User: What is the target, and where does the antibody sit on it?

Expert: It is a glutaredoxin from Eubacteriales, possibly a single domain of the protein. The site spans a helical stretch and neighbouring strands and loops, mixing charged and hydrophobic side chains.

User: Here is the target sequence: MSKKVIVYGNQGCPDCVKLKELFDREGIRYGEVDVLAGLGHFKKFLLLRDTHKEAFGPIIAQGKIGIPAVVVDDTDVYAELKADEADLSLFR

And here is the starting antibody Fv, our first reference: VH: EVQLVESGGGLVQPGGSLRLSCAASGYSLKLIFINWVRQAPGKGLEWVGWIVDYFGDATYAADFKRRFTFSLDTSKSTAYLQMNSLRAEDTAVYYCAKEGQVFPPSEDSDPVWGQGTLVTVSS VL: DIQLTQSPSSLSASVGDRVTITCSASQDISNSVNWYQQKPGKAPKVLIYFARFLDSGVPSRFSGSGSGTDFTLTISSLQPEDFATYYCQQEYSEPYTFGQGTKVEIK

Predicted structure:
């Protein structure tokens, strides 16, 4: 069975666009959370960051946002996932 | 198993107040978005707002901002909906619902709705 | 506020039929759409989230599709227990509005 893949991002983020294009091209099914669509989405992203300090800590220390972020099966979190470094087997 | 149970509904006169409770059993409401949704008899679903125990944040649909207030008591695993200045059109079954996208991610990622509690606003 | 319009408002179908319900949004909402089933006197139950993911324990005869403004819930082979009202809801931005509902009646 395919995995539950949720992508946190925004279309103003070039890395987010690249990741979505890769996932679309490779047939990976994913849900999208536009982190700027409303307060609920923004707070959900902040909660993700606040509860996953191992994944986001180095990113926050550099003053970065940490998108695109990908959550798989409600358990695995990949912050600032780059399309050219993504292991697609994690999302199938 | 997570369960949500609403209570506090009943008959109230126009202009009155009522506080609804949403008690979670076997689960903490920390960092969980609790949505309130209502349904007038024979009608569709209407979103009232959400609250999360993350700096006390809440958001309300515009029609409810002035009259309804959400709160949480995480020590009792209970969410509250305080309704003031009630009107006949507020007559509805009120549901609380836990979203399925929990943080931190856990086995409790399934969305859960309570059974609802009826509020009747009538003279 | 984002308006969701469901079509049809009601339908009658026989056991075994393929049933399709549509939900149209007044703006692009990506895939931030949930589908709910509600039986009389009961709370709504989530069927589909993010337009296409089945919730745990939902029978595989249910499926969802769409992105942007047009979304579809499909029941591939209608069963007697599928008599219910179905709602779409957007969770793209507040207020998280619902469609008006589609009542499915079994002939």
């Amino acid at each position: 069975m395919s995995k539950k893949v949720i992508v946190y991002g925004n279309q103003g983020c070039p890395d987010c666009v690249k990741l979505k294009e890769l996932f679309d091209r490779e047939g990976i099914r994913y849900g999208e959370v536009d982190v700027l669509a409303g307060l609920g989405h923004f707070k959900k992203f902040l909660l993700l960051r606040d509860t996953h300090k191992e994944a986001f800590g180095p990113i926050i220390a550099q003053g970065k946002i940490g998108i695109p972020a990908v959550v798989v099966d409600d358990t695995d979190v990949y912050a600032e996932l780059k399309a050219d470094e993504a292991d697609l087997s994690l999302f199938r | 198993e997570v369960q949500l149970v609403e209570s506090g509904g009943g008959l109230v006169q126009p202009g009155g107040s009522l506080r609804l409770s949403c008690a979670a059993s076997g689960y903490s409401l920390k960092l969980i978005f609790i949505n309130w949704v209502r349904q007038a008899p024979g009608k569709g679903l209407e979103w009232v707002g959400w609250i999360v125990d993350y700096f006390g944040d809440a958001t309300y649909a515009a029609d409810f901002k002035r009259r309804f207030t959400f709160s949480l008591d995480t020590s009792k695993s209970t969410a509250y909906l305080q309704m003031n200045s009630l009107r006949a059109e507020d007559t509805a079954v009120y549901y609380c619902a836990k979203e399925g996208q929990v943080f931190p991610p856990s086995e409790d990622s399934d969305p859960v709705w309570g059974q609802g509690t009826l509020v009747t606003v009538s003279s | 506020d984002i308006q969701l319009t469901q079509s049809p408002s009601s339908l009658s179908a026989s056991v075994g039929d393929r049933v399709t319900i549509t939900c149209s949004a007044s703006q692009d909402i990506s895939n931030s759409v949930n589908w709910y089933q509600q039986k009389p006197g009961k709370a709504p139950k989530v069927l589909i989230y993010f337009a296409r993911f089945l919730d745990s324990g939902v029978p595989s005869r249910f499926s969802g599709s769409g992105s942007g403004t047009d979304f579809t819930l499909t029941i591939s082979s209608l069963q007697p227990e599928d008599f219910a009202t179905y709602y779409c809801q957007q969770e793209y931005s507040e207020p998280y509005t619902f469609g008006q509902g589609t009542k499915v009646e079994i002939k």

Expert: Numbering runs sequentially along each chain. All structures and outcomes here are a structural model's predictions, plausible but untested by experiment.

User: What happens with heavy-chain serine 109 to glycine plus light-chain tyrosine 92 to arginine?

Expert: Ser109 hydrogen-bonds to target Asp74, while Tyr92 hydrogen-bonds to target Asp34 and rests against it and Ala37. This design ranks far worse. Arg92 forms a salt bridge with Asp34 but leaves Ala37, and Gly109 makes no lasting contact. The salt bridge apparently cannot cover the losses, though either change could be responsible.

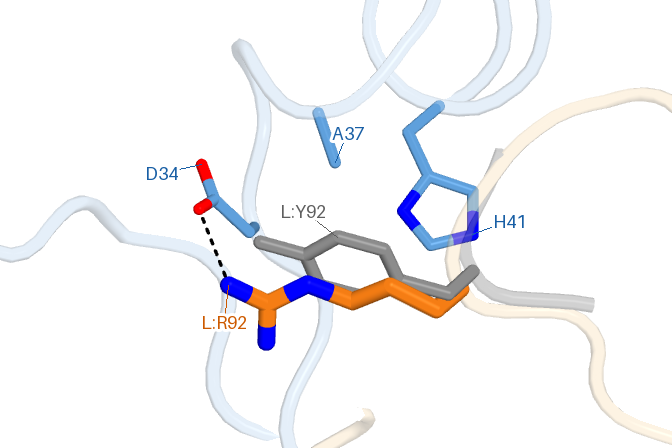
Light-chain tyrosine 92 to arginine near target Asp34, Ala37 and His41, with the old side chain gray, the new one orange and the target blue. Only one of the repeated predictions is pictured each time, with dashes for its possible hydrogen bonds; only those that persist from model to model count as bonds in the text.

User: What about light-chain tyrosine 92 to phenylalanine, with serine 93 to threonine?

Expert: Tyr92 has those same contacts, and Ser93 grazes target Ala37 and Gly38. The pair is predicted to be harmless, with no gain. Phe92 keeps Ala37 but releases Asp34, and Thr93 hydrogen-bonds to Ala37's backbone. The tyrosine hydroxyl may be dispensable, or the new bond may compensate.

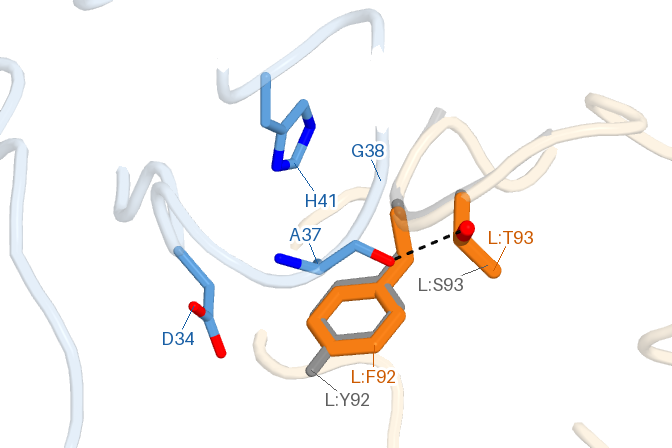
Light-chain tyrosine 92 to phenylalanine and serine 93 to threonine, with target Asp34, Ala37, Gly38 and His41.

User: And light-chain arginine 52 to tryptophan?

Expert: Arg52 lies against target Arg29 and makes a backbone hydrogen bond with it, bringing like charges together. The design ranks about level with the reference. Trp52 lies against Arg29 and Tyr30 without that bond, so relief from repulsion may be offset by other costs.

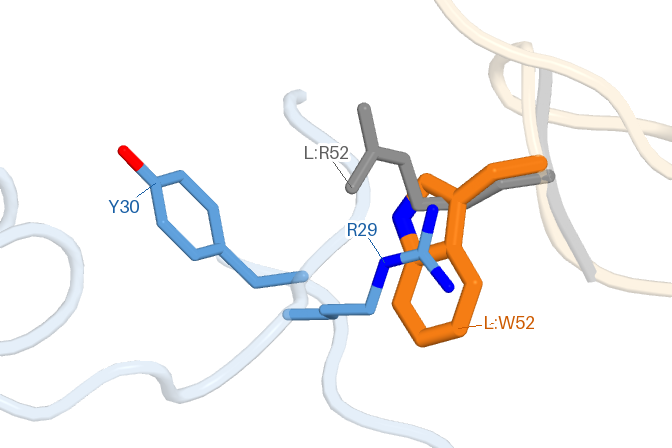
Light-chain arginine 52 to tryptophan, beside target Arg29 and Tyr30.

User: How does heavy-chain phenylalanine 33 to leucine fare?

Expert: Phe33 sits against target Lys43, Lys44 and Leu47. The change is predicted to diminish binding, so it is dropped. Leu33 reaches only Lys44, and heavy-chain Leu31 slips off Leu47. A broad ring probably covers the lysines' hydrocarbon stems and the adjacent leucine better.

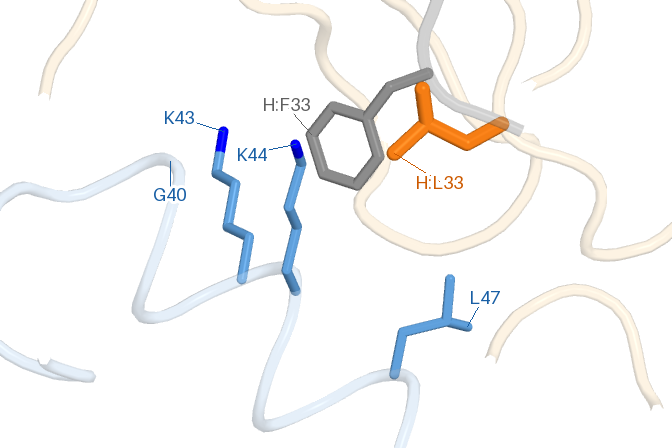
Heavy-chain phenylalanine 33 to leucine, with target Gly40, Lys43, Lys44 and Leu47.

User: What about light-chain arginine 52 to phenylalanine?

Expert: Arg52 again starts against the like-charged target Arg29. This design ranks better and becomes the reference. Phe52 contacts Arg29 and Tyr30, and its neighbour Phe53 trades target Arg29 for Lys4. A neutral ring plausibly avoids repulsion while adding packing. Tryptophan touches the same residues without benefit, so size may matter, but the contacts do not explain the difference.

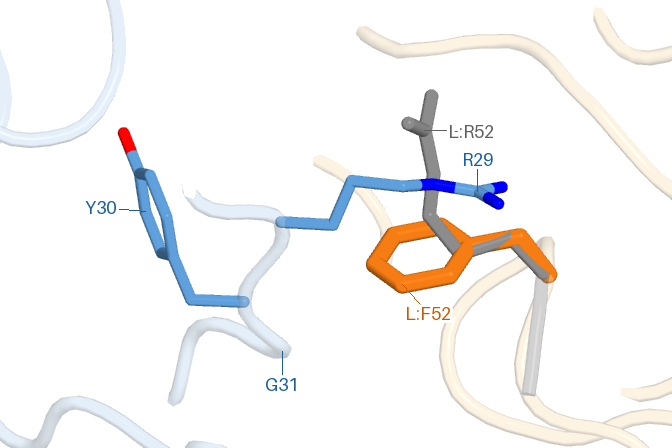
Light-chain arginine 52 to phenylalanine, with target Arg29, Tyr30 and Gly31.

User: With Phe52 carried forward, what does heavy-chain glutamine 101 to aspartate do?

Expert: Gln101 has no persistent contact with the target. The ranking is essentially unchanged. Asp101 only brushes target Asp74, probably too lightly for their shared charge to matter.

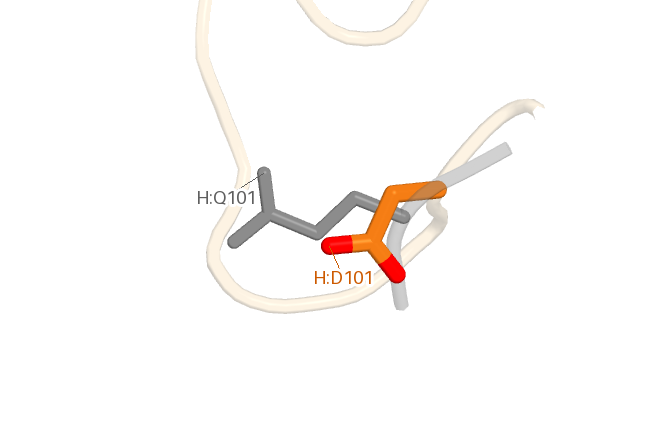
Heavy-chain glutamine 101 to aspartate, with no target residue near enough to be drawn.

User: And heavy-chain phenylalanine 33 to glutamate, together with heavy-chain threonine 59 to arginine?

Expert: Phe33 covers target Lys43, Lys44 and Leu47, while Thr59 skims Leu39. The pair is predicted to be very harmful. Glu33 forms a salt bridge with Lys44, but heavy-chain Glu99 loses its own, and the ring's packing disappears. Arg59 leans on Leu39 as heavy-chain Trp50 leaves it. Losing the ring is a likely cost, as with leucine, although Arg59 may contribute.

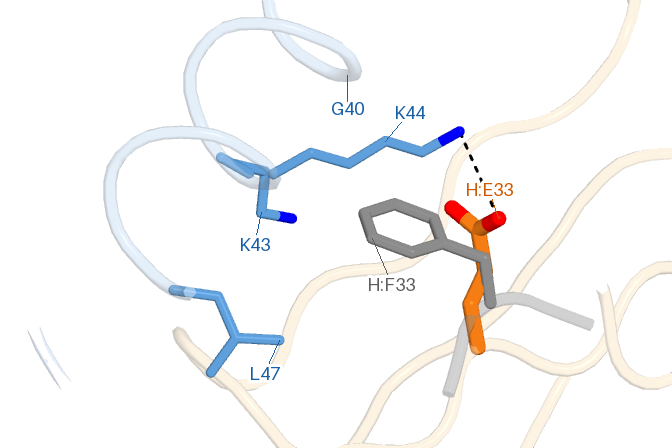
Heavy-chain phenylalanine 33 to glutamate, with target Gly40, Lys43, Lys44 and Leu47.

User: What about light-chain phenylalanine 53 to valine and tyrosine 92 to asparagine?

Expert: Phe53 nestles against target Lys4, Ile6 and Tyr30, and Tyr92 meets Asp34 and Ala37. Together the changes rank lower. Val53 has no stable contact, and Asn92 merely grazes Ala37, Gly38 and His41. Both smaller side chains seem to leave target surface uncovered, and their effects cannot be separated.

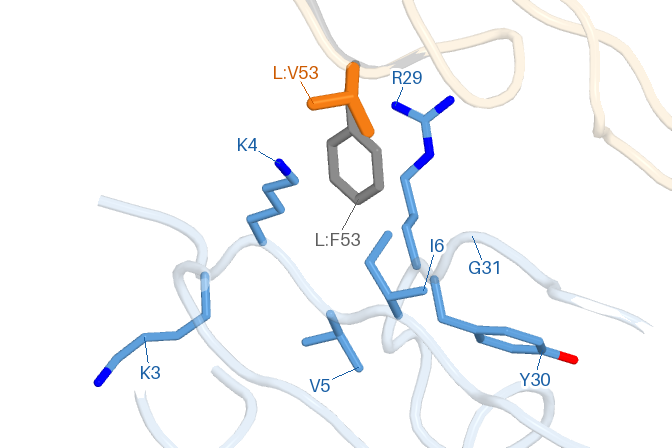
Light-chain phenylalanine 53 to valine, with target Lys4, Ile6, Tyr30 and their neighbours.

User: How about heavy-chain serine 109 to histidine with light-chain serine 30 to glycine?

Expert: Ser109 hydrogen-bonds to target Asp74, and Ser30 to target Glu32. Predicted binding stays about the same. His109 rests against Asp74, while Gly30 loses contact. Neither hydrogen bond looks essential, perhaps because water can satisfy those acidic groups instead.

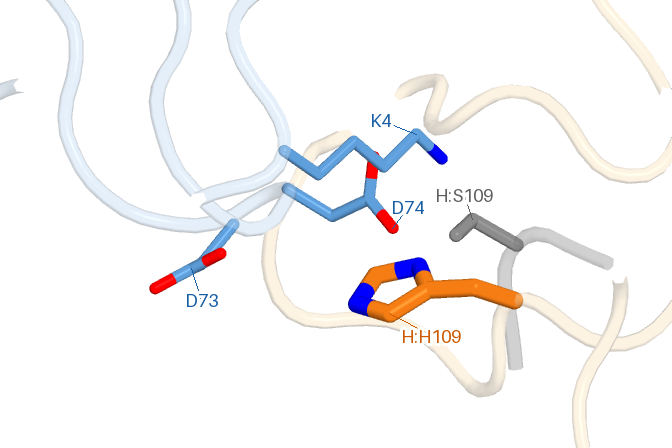
Heavy-chain serine 109 to histidine, with target Lys4, Asp73 and Asp74.

User: And heavy-chain proline 105 to phenylalanine?

Expert: Pro105 touches target Thr75. The design ranks neither higher nor lower. Phe105 reaches Leu47, Leu48 and His52 instead, while heavy-chain Phe103 leaves target Thr51. The loop may be exchanging one set of contacts for another of similar value.

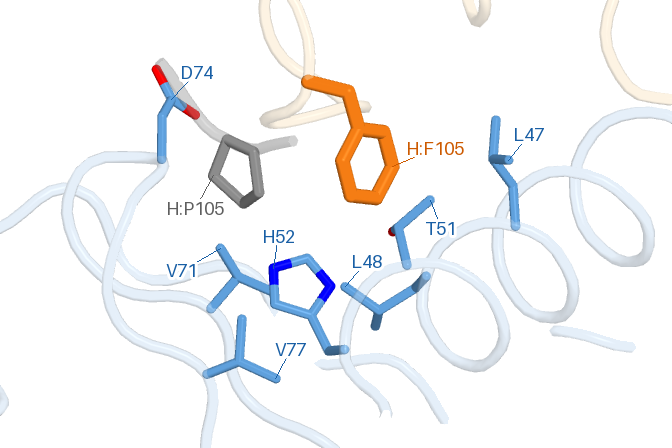
Heavy-chain proline 105 to phenylalanine, with target residues including Leu47, Leu48, Thr51 and His52.

User: What happens with heavy-chain tryptophan 50 to aspartate and serine 109 to asparagine?

Expert: Trp50 lies over target Leu39 and Gly40, and Ser109 bonds to Asp74. The combination is predicted to be roughly neutral. The new Asp50 makes no steady contact, and Asn109 hardly reaches Asp74. Heavy-chain Phe55 settles onto target Lys43 and Leu46 as Tyr54 leaves them, and Thr59 hydrogen-bonds to Lys43. That rearrangement may make up for the missing ring.

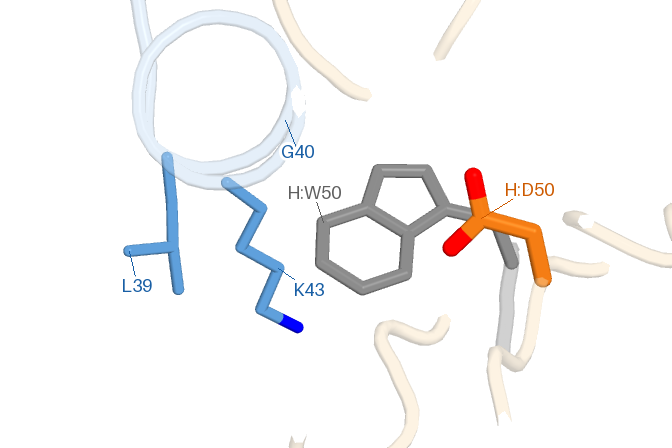
Heavy-chain tryptophan 50 to aspartate, with target Leu39, Gly40 and Lys43.

User: What about heavy-chain tyrosine 54 to arginine?

Expert: Tyr54 lies along target Lys43, Leu46, Leu47 and Asp50, hydrogen-bonding to the last. The design ranks much like the reference. Arg54 forms a salt bridge with Asp50, and heavy-chain Phe55 takes over Lys43 and Leu46, but heavy-chain Asp57 loses its salt bridge to Lys43. Gains and losses appear to cancel.

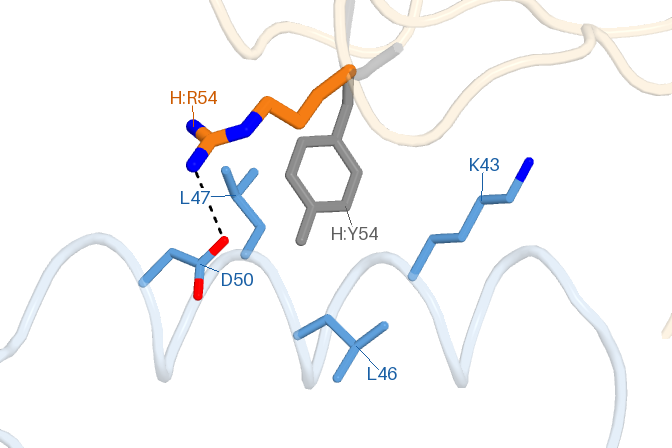
Heavy-chain tyrosine 54 to arginine, with target Lys43, Leu46, Leu47 and Asp50.

User: And heavy-chain leucine 31 to isoleucine?

Expert: Leu31 touches target Leu47. The change is predicted to be harmless but no help. Ile31 keeps that contact, as might be expected of a hydrophobic side chain of equal size.

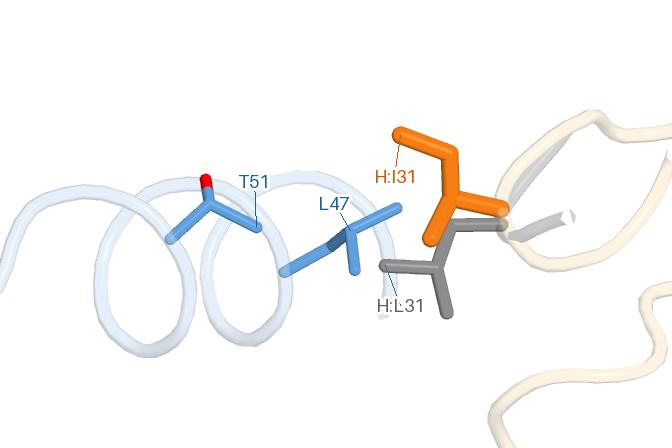
Heavy-chain leucine 31 to isoleucine, beside target Leu47 and Thr51.

User: How does light-chain asparagine 31 to tryptophan fare?

Expert: Asn31 hydrogen-bonds to the backbone of target Tyr30 and Glu32, and sits against Gly31. The change is predicted to diminish binding sharply. Trp31 presses against Tyr30 and Glu32, but both bonds vanish. A small amide can pair with the exposed backbone along a strand's edge, which a bulky ring probably covers without satisfying.

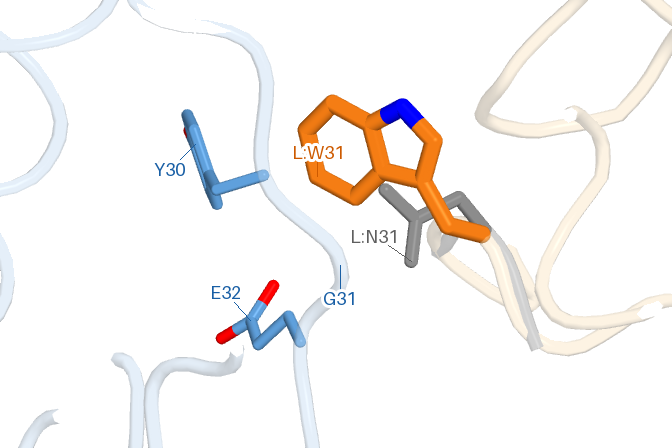
Light-chain asparagine 31 to tryptophan, with target Tyr30, Gly31 and Glu32.

User: What about heavy-chain leucine 31 to tyrosine with light-chain serine 32 to asparagine?

Expert: Leu31 contacts target Leu47, and Ser32 hydrogen-bonds to the backbone of target Glu32. This design ranks higher and becomes the reference. Tyr31 spans Leu47 and Thr51, while Asn32 preserves the backbone bond. In the heavy chain, Gln101 gains a hydrogen bond to target Tyr8, Phe103 reaches Lys44 and Pro104 meets Thr51, although Pro105 leaves Thr75. Fuller coverage of the helix may explain the gain, but neither change is tested alone.

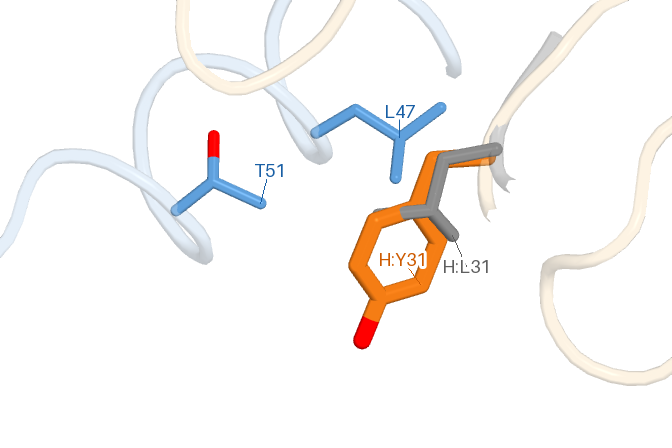
Heavy-chain leucine 31 to tyrosine, beside target Leu47 and Thr51.

User: Which design is best overall?

Expert: That one, which combines light-chain arginine 52 to phenylalanine and serine 32 to asparagine with heavy-chain leucine 31 to tyrosine. It ranks far better than the start, and its interface is predicted with confidence.

Its sequence is: VH: EVQLVESGGGLVQPGGSLRLSCAASGYSLKYIFINWVRQAPGKGLEWVGWIVDYFGDATYAADFKRRFTFSLDTSKSTAYLQMNSLRAEDTAVYYCAKEGQVFPPSEDSDPVWGQGTLVTVSS VL: DIQLTQSPSSLSASVGDRVTITCSASQDISNNVNWYQQKPGKAPKVLIYFAFFLDSGVPSRFSGSGSGTDFTLTISSLQPEDFATYYCQQEYSEPYTFGQGTKVEIK

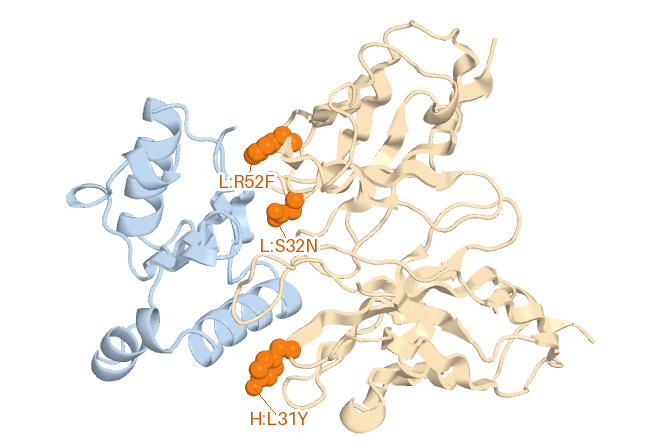
The whole final complex, with the target pale blue, the antibody pale orange and side chains that differ from the start as orange spheres.

User: So what does this target want from a binder?

Expert: The predictions favor aromatic cover on the target's helix around Lys43, Lys44, Leu47 and Thr51. Heavy-chain Phe33 has the clearest support, joined by Tyr31 and Phe103, while heavy-chain Asp57 and Glu99 pair with the lysines.

Along the target's Tyr30 to Glu32 backbone, they favor small hydrogen-bonding side chains, especially light-chain Asn31. Beside target Arg29 and Tyr30, phenylalanine at light-chain 52 outranks both arginine and tryptophan. Rings at light-chain 53 and 92 also look worth keeping, though that evidence comes from paired changes. Heavy-chain 50, 54, 101, 105 and 109 tolerate at least some substitution.

The predictions argue against shrinking heavy-chain Phe33, putting a bulky ring at light-chain 31, or assuming that a new salt bridge will repay lost packing.